Editing a minibinder against a Flavobacteriales ABC transporter permease

The target is an ABC transporter permease from Flavobacteriales, possibly just one domain of it: MKLKEDDIINIHHYLPHREPMLMVDYILELTEEKVVTSFKITDDNIFVHNNKLVEAGLIEHSAQTCSSILGQSFFEGPDIETKVIGFITNIKKIEIFSLPKVGDEITSRASLISQYENICNIFCETFNHDELIIRAEINLFIQKVQQ

The starting binder has 94 residues: GKETFALMVTGGYNFKLYLLEKDENGKVEVSEPENEEELEEALEKVKKDKEYLKNFLKILKAKLKQLKKIKKEFDTEEVKENIEKVKDIIKRLR

Structure prediction before any mutation:
């Protein structure tokens, strides 16, 4: 599922990551409880070795996808000078089934499972076409930073 | 059985090290080092694989640069602690 060109969300407003550590190309869908992202594997990516995205890169992509769900709720508030940053407090479970190759475009779907105060539990699954390649459950700690 | 084969850097805005364990079917599971001894053992495995070490250091240095940029916008205790952790791991791998 992809947004129309006019609806493309500016990823730089939702993630502080920049090249070479930016591991999300597009946010395709974003609500307060869900996000869908896409990412194309290129041969110059820092996590690509031997034509494949290594485990660390796939997990980093998943973590960035989970973090981007928080950016939407921050920007819908009355104070755009306050930023929200999510820290991974722990990985509850991660299973990697396969690694994507250079040229593949992967799609991730993350959902907010629960939130208690500043702790968010988020479930994320990543697909390469129809193949599930990683499943992750991650806890994020939310910190608001005044600027 | 499962075999611990690598350390991994992850965690969007932070820095965490994880052990990667691969089973006989190639499925990878992730765990945290339980203690300093397990972490040191994993670091020694990384040091013995020169190609892996080179790529791992490249990733660590990129992560350090990213955390320093994040610190400029989000100068929190957690970001400061993560920067020092990355520096420590880089030093221990030299």
């Amino acid at each position: 599922m992809k947004l129309k060109e006019d609806d493309i969300i500016n990823i730089h407003h939702y993630l502080p990551h920049r090249e070479p550590m930016l591991m999300v190309d597009y946010i395709l869908e974003l609500t307060e409880e869900k996000v869908v992202t896409s990412f194309k594997i290129t041969d110059d990516n820092i996590f690509v070795h031997n034509n494949k995205l290594v485990e660390a890169g796939l997990i980093e992509h998943s973590a960035q996808t989970c973090s981007s769900i928080l950016g939407q709720s921050f920007f819908e508030g009355p104070d755009i000078e306050t930023k929200v940053i999510g820290f991974i407090t722990n990985i509850k479970k991660i299973e990697i089934f396969s690694l994507p190759k250079v040229g593949d475009e992967i799609t991730s779907r993350a959902s907010l499972i629960s939130q208690y105060e500043n702790i968010c539990n988020i479930f994320c699954e990543t697909f390469n076409h129809d193949e599930l390649i990683i499943r992750a459950e991650i806890n994020l700690f939310i910190q608001k930073v005044q600027q | 059985g499962k075999e611990t084969f690598a350390l991994m850097v992850t965690g969007g805005y932070n820095f965490k090290l994880y052990l990667l364990e691969k089973d006989e079917n190639g499925k990878v599971e992730v765990s945290e080092p339980e203690n300093e001894e397990e972490l040191e053992e994993a670091l020694e495995k990384v040091k013995k694989d020169k190609e892996y070490l080179k790529n791992f250091l490249k990733i660590l240095k990129a992560k350090l640069k990213q955390l320093k940029k994040i610190k400029k916008e989000f100068d929190t205790e957690e970001v400061k602690e993560n920067i020092e952790k990355v520096k420590d791991i880089i030093k221990r791998l030299r």

The binder's strands and neighbouring loops meet target strand residues Phe87 to Ile91, nearby Ile94 and Ile96, and helical Glu55, Ala56 and Ile59. Its second helix faces target loops bearing Met21, Ile46, Phe47 and His49. Nothing here is measured: all structures and effects on binding are model predictions. Each round edits the best binder so far, called the reference.

Round 1. Glutamate goes in place of Asn55, a second-helix residue that touches and hydrogen-bonds to target His49. The edit is predicted to be tolerated, and the reference stays. Glu55 keeps the touch without the bond, so that bond may be dispensable, or offset by polar contacts appearing elsewhere.

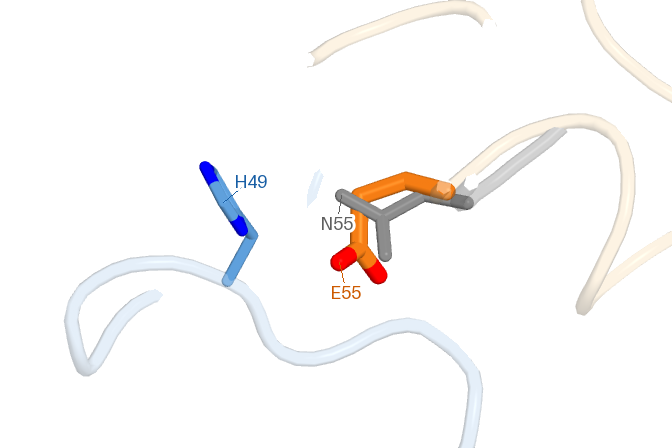
Glutamate in place of Asn55 near His49, with the old side chain gray, the new one orange and target residues blue. Dashes in these pictures mark polar contacts in a single prediction; the text counts only contacts that most of the models share.

Round 2. Asparagine replaces Gln66, which rests on target Met21 from the same helix. The design ranks about level and is set aside. The shorter amide still reaches Met21 and bonds to target Arg18's backbone, but binder Ala62 loses Met21, perhaps an even trade.

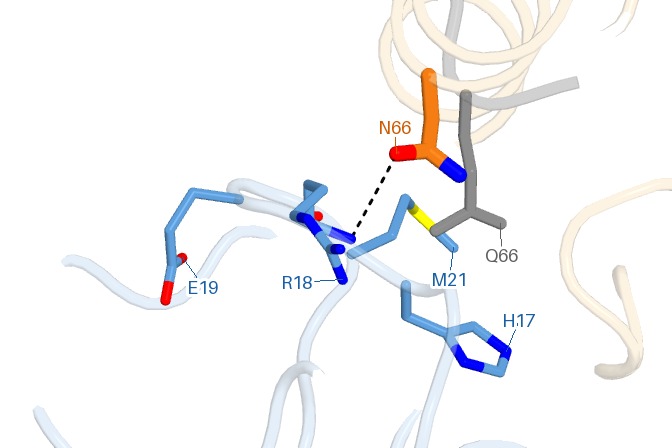
Asparagine in place of Gln66, with target Arg18 and Met21.

Round 3. Serine stands in place of Ala62, another helix residue against target Met21. The predicted effect is neutral, leaving the reference unchanged. Ser62 keeps that contact, suggesting room for a small hydroxyl.

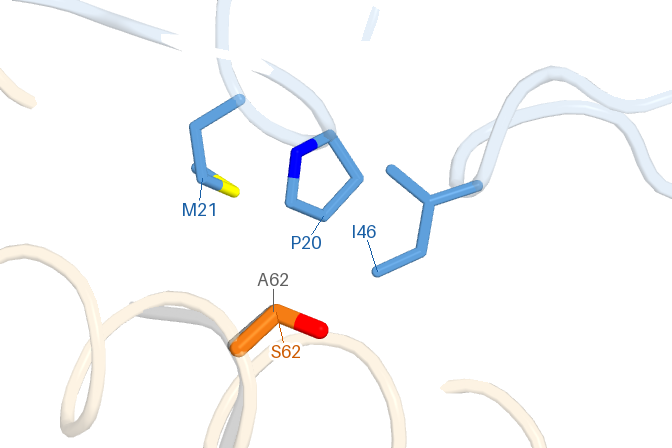
Serine in place of Ala62, with target Pro20, Met21 and Ile46.

Round 4. Histidine replaces loop residue Glu32, which grazes target Asn90, and serine replaces Asn55, the partner of target His49. The pair performs like the reference in silico and is not kept. Neither new residue holds a steady contact. The binder shifts, and Gly26 and Val28 pair their backbones with target Ile96 and Ile94, possibly compensating.

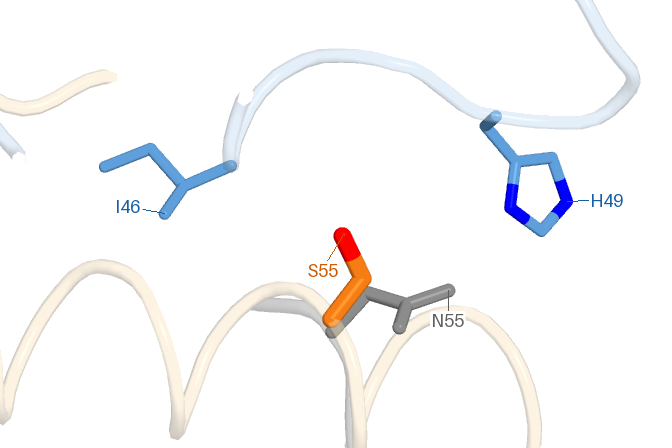
Serine in place of Asn55, with target Ile46 and His49.

Round 5. On the third strand, phenylalanine replaces Val28, which contacts target Glu55 and Ile96, and arginine replaces Val30, which contacts target Ile94. The design ranks lower and is dropped. Phe28 keeps the same partners, while Arg30 trades Ile94 for packing and a backbone bond at target Ile91. Valine favors strands and may fit these isoleucines better, though either edit could be responsible.

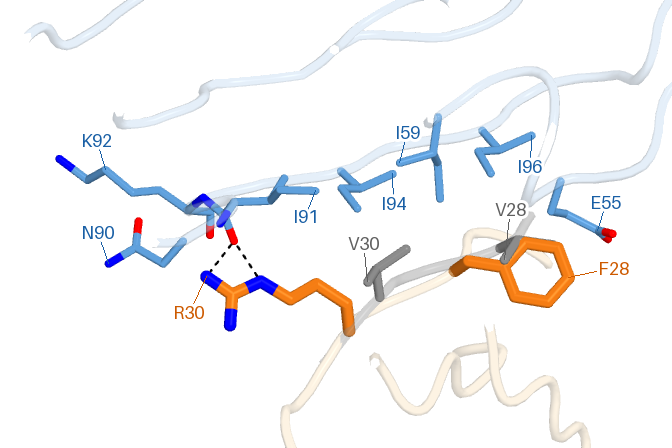
Phenylalanine in place of Val28 and arginine in place of Val30, with target Glu55, Ile91, Ile94 and Ile96.

Round 6. Glutamate replaces the second helix's Ile59, which sits against target Ile46 and Phe47, and isoleucine replaces Thr76, a loop residue without steady target contact. This design underperforms in silico, so the reference holds. The binder moves, Glu59 only brushes target Met21, and Ile76 finds no lasting partner. Putting charge against a hydrophobic patch is the likelier cost.

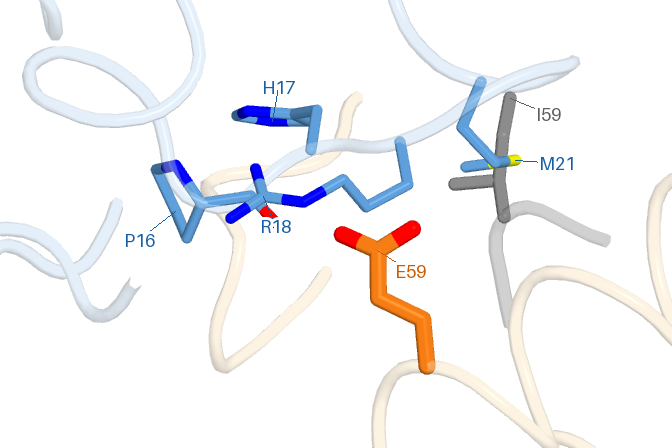
Glutamate in place of Ile59, with the old binder overlaid on the new pose near target His17, Arg18 and Met21.

Round 7. Glutamate replaces loop residue Asn14, which touches target Phe87 and bonds to target Ile88's backbone, while valine replaces Ile59, the contact for target Ile46 and Phe47. The predicted effect is positive, and this becomes the reference. Glu14 retains Phe87 and Val59 retains Phe47. In a shifted pose, binder Lys16 bonds to Ile88's backbone and Ala62 reaches target Pro20 and Ile46. A smaller hydrophobe may let the helix settle, but the edits' contributions cannot be separated.

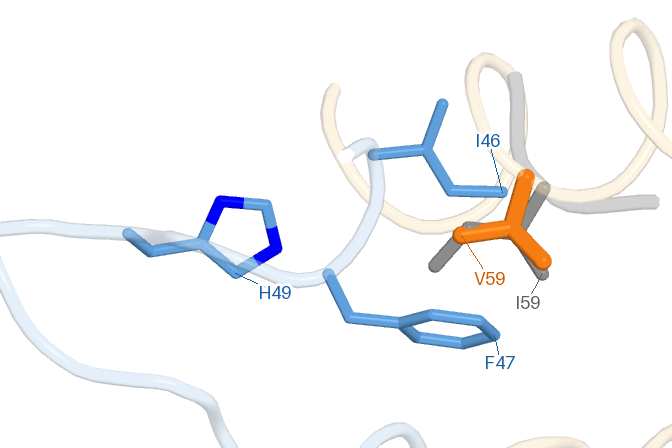
Valine in place of Ile59, with target Ile46, Phe47 and His49.

Round 8. Tryptophan goes in place of Tyr18, which lies on target Ile91 from the second strand. By the model, the design is more likely to bind, and it takes over as reference. Trp18 lies on target Ile88 instead. Its broader ring plausibly covers this hydrophobic surface better, even though binder Lys16 loses a bond to target Thr89.

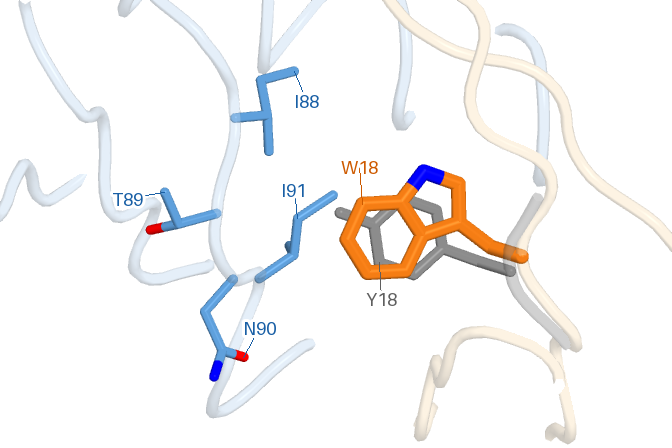
Tryptophan in place of Tyr18, with target Ile88 and Ile91.

Round 9. Leucine replaces the binder's Phe74, a loop residue leaning on target Lys83. The ranking is about the same, and phenylalanine stays. Leu74 meets the target's terminal Gln147, suggesting that this spot does not require a ring.

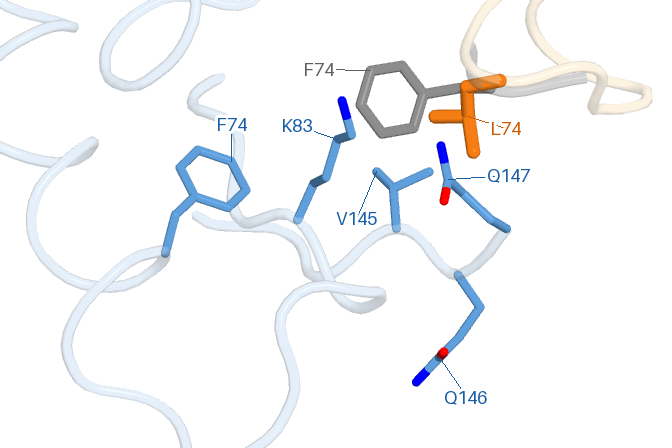
Leucine in place of binder Phe74, with target Lys83 and Gln147.

Round 10. Arginine replaces first-strand Met8, which nestles against target Ala56 and Ile59. Asparagine returns in place of Glu14, which in this reference touches target Phe87 and bonds to target Ile88's backbone. The pair is predicted to be severely damaging and is discarded. Arg8 merely skims target Glu60, Asn14 bonds to Phe87's backbone, and binder Lys16 and Trp18 lose Ile88. Since the starting design accommodated Asn14, suspicion falls mainly on exchanging methionine's hydrophobic packing for a charge.

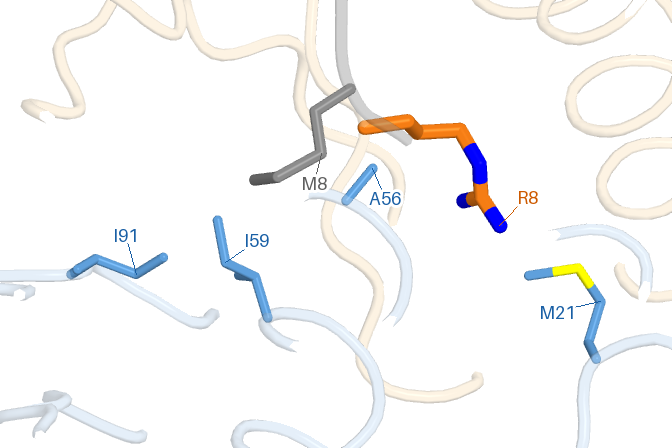
Arginine in place of Met8, with target Ala56 and Ile59.

Round 11. Histidine replaces second-strand Leu20, in light contact with target Glu55 and Ile59, and leucine replaces Asn55, beside target His49. The design ranks far lower and is abandoned. His20 only grazes Glu55, Leu55 moves to target Val54, and binder Met8 and Val30 lose target Ala56 and Ile94. Earlier edits at position 55 were tolerated, so a polar ring disturbing the packing around position 20 is plausible, though Leu55 may share the blame.

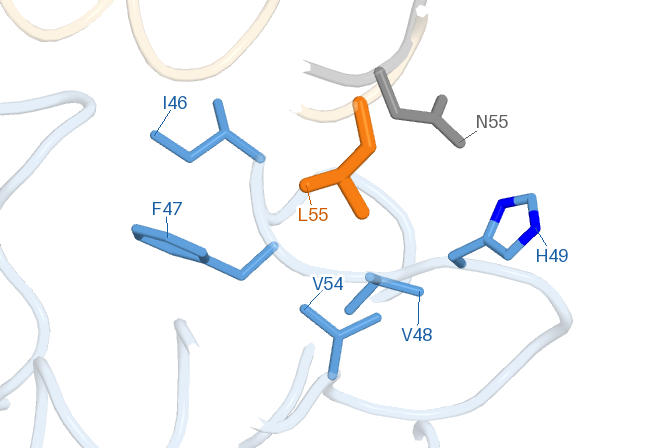
Leucine in place of Asn55, with target His49 and Val54.

Round 12. Isoleucine goes in place of Ala62, now surrounded by target Pro20, Met21 and Ile46. The predicted effect is strongly negative, so alanine remains. Ile62 touches the same residues, but the binder shifts and its backbone pairing with target Ile94 and Ile96 breaks. The branched side chain probably takes too much room where alanine and serine fit.

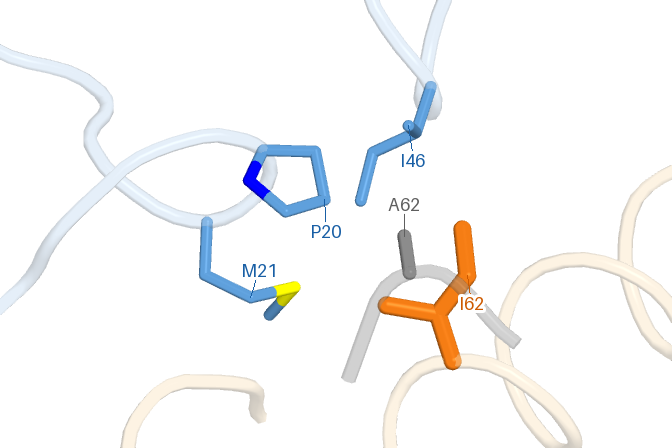
Isoleucine in place of Ala62, with target Pro20, Met21 and Ile46.

Round 13. Glutamate replaces third-strand Gly26, whose backbone pairs with target Ile96. Arginine replaces the second helix's Lys69, which touches target Arg18 and bonds to target Glu19's backbone. The edits are predicted to be tolerated but are not carried forward. Glu26 has no steady partner, and Arg69 keeps only Arg18. New contacts from binder Phe5, Lys16 and Trp18 may offset the lost backbone bonds.

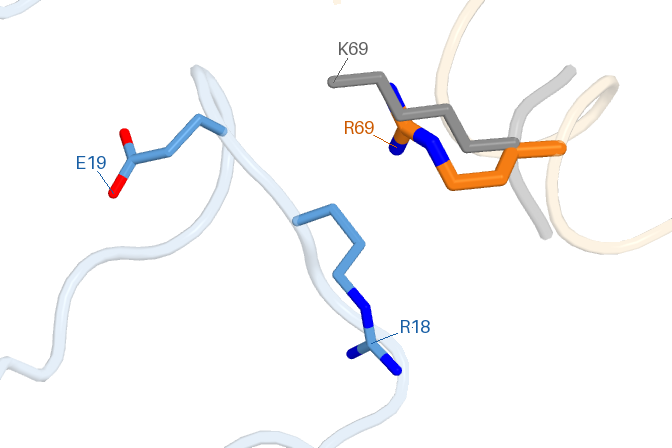
Arginine in place of Lys69, with target Arg18 and Glu19.

Round 14. Aspartate replaces Glu14, the loop residue on target Phe87 and Ile88's backbone. By the model, binding is about equally likely, and the reference stands. Asp14 keeps Phe87 without the backbone bond, which therefore seems to matter little.

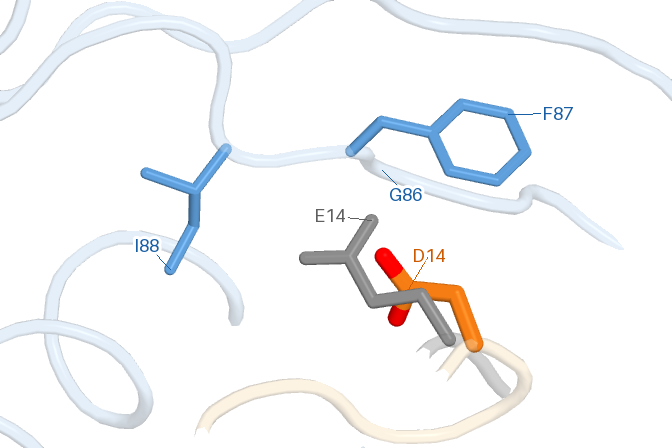
Aspartate in place of Glu14, with target Phe87 and Ile88.

Round 15. Glycine replaces Ala62, amid target Pro20, Met21 and Ile46. Glutamate replaces Gln66, which contacts target His17, Arg18 and Met21 and bonds to Arg18's backbone. The design outperforms the reference in silico and succeeds it. Gly62 hardly touches its neighbours, Glu66 keeps Met21 and Arg18, bond included, and binder Gly11 gains a backbone bond to target Glu60. Less bulk may ease the fit, and negative charge may suit Arg18, but neither edit is tested alone.

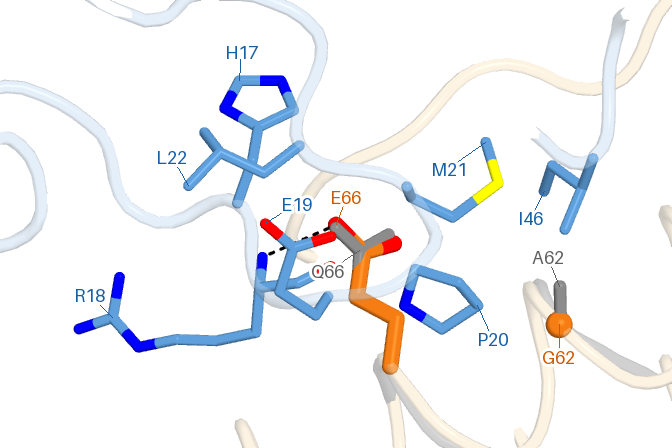
Glycine in place of Ala62 and glutamate in place of Gln66, with target Arg18, Pro20, Met21 and Ile46.

The best design carries Glu14, Trp18, Val59, Gly62 and Glu66, and ranks far higher than the start, with a confidently predicted interface: GKETFALMVTGGYEFKLWLLEKDENGKVEVSEPENEEELEEALEKVKKDKEYLKNFLKVLKGKLKELKKIKKEFDTEEVKENIEKVKDIIKRLR

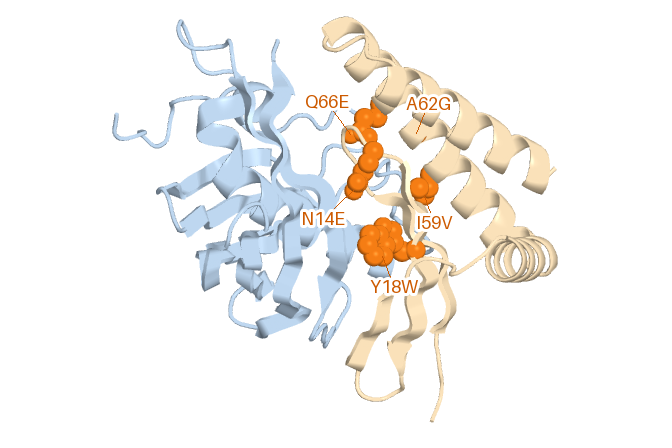
The final complex, with the target pale blue, the binder pale orange and side chains that differ from the start as orange spheres.

The predictions favor hydrophobic side chains along the binder's strands: Met8 and Leu20 against the target helix at Ile59, Trp18 on target Ile88, and Val28 and Val30 over target Ile91, Ile94 and Ile96. On the binder's helix, they favor a compact hydrophobe at 59 facing target Phe47, a very small residue at 62, and a polar or acidic one at 66 beside target Arg18. Position 14 accepts either acid against target Phe87, 55 accepts several polar residues, and 74 accepts leucine. The clearest thing to avoid is bulk at 62. Charge at 8, 30 or 59, histidine at 20, phenylalanine at 28 and leucine at 55 also look unfavorable in the model, though each is seen only alongside another edit.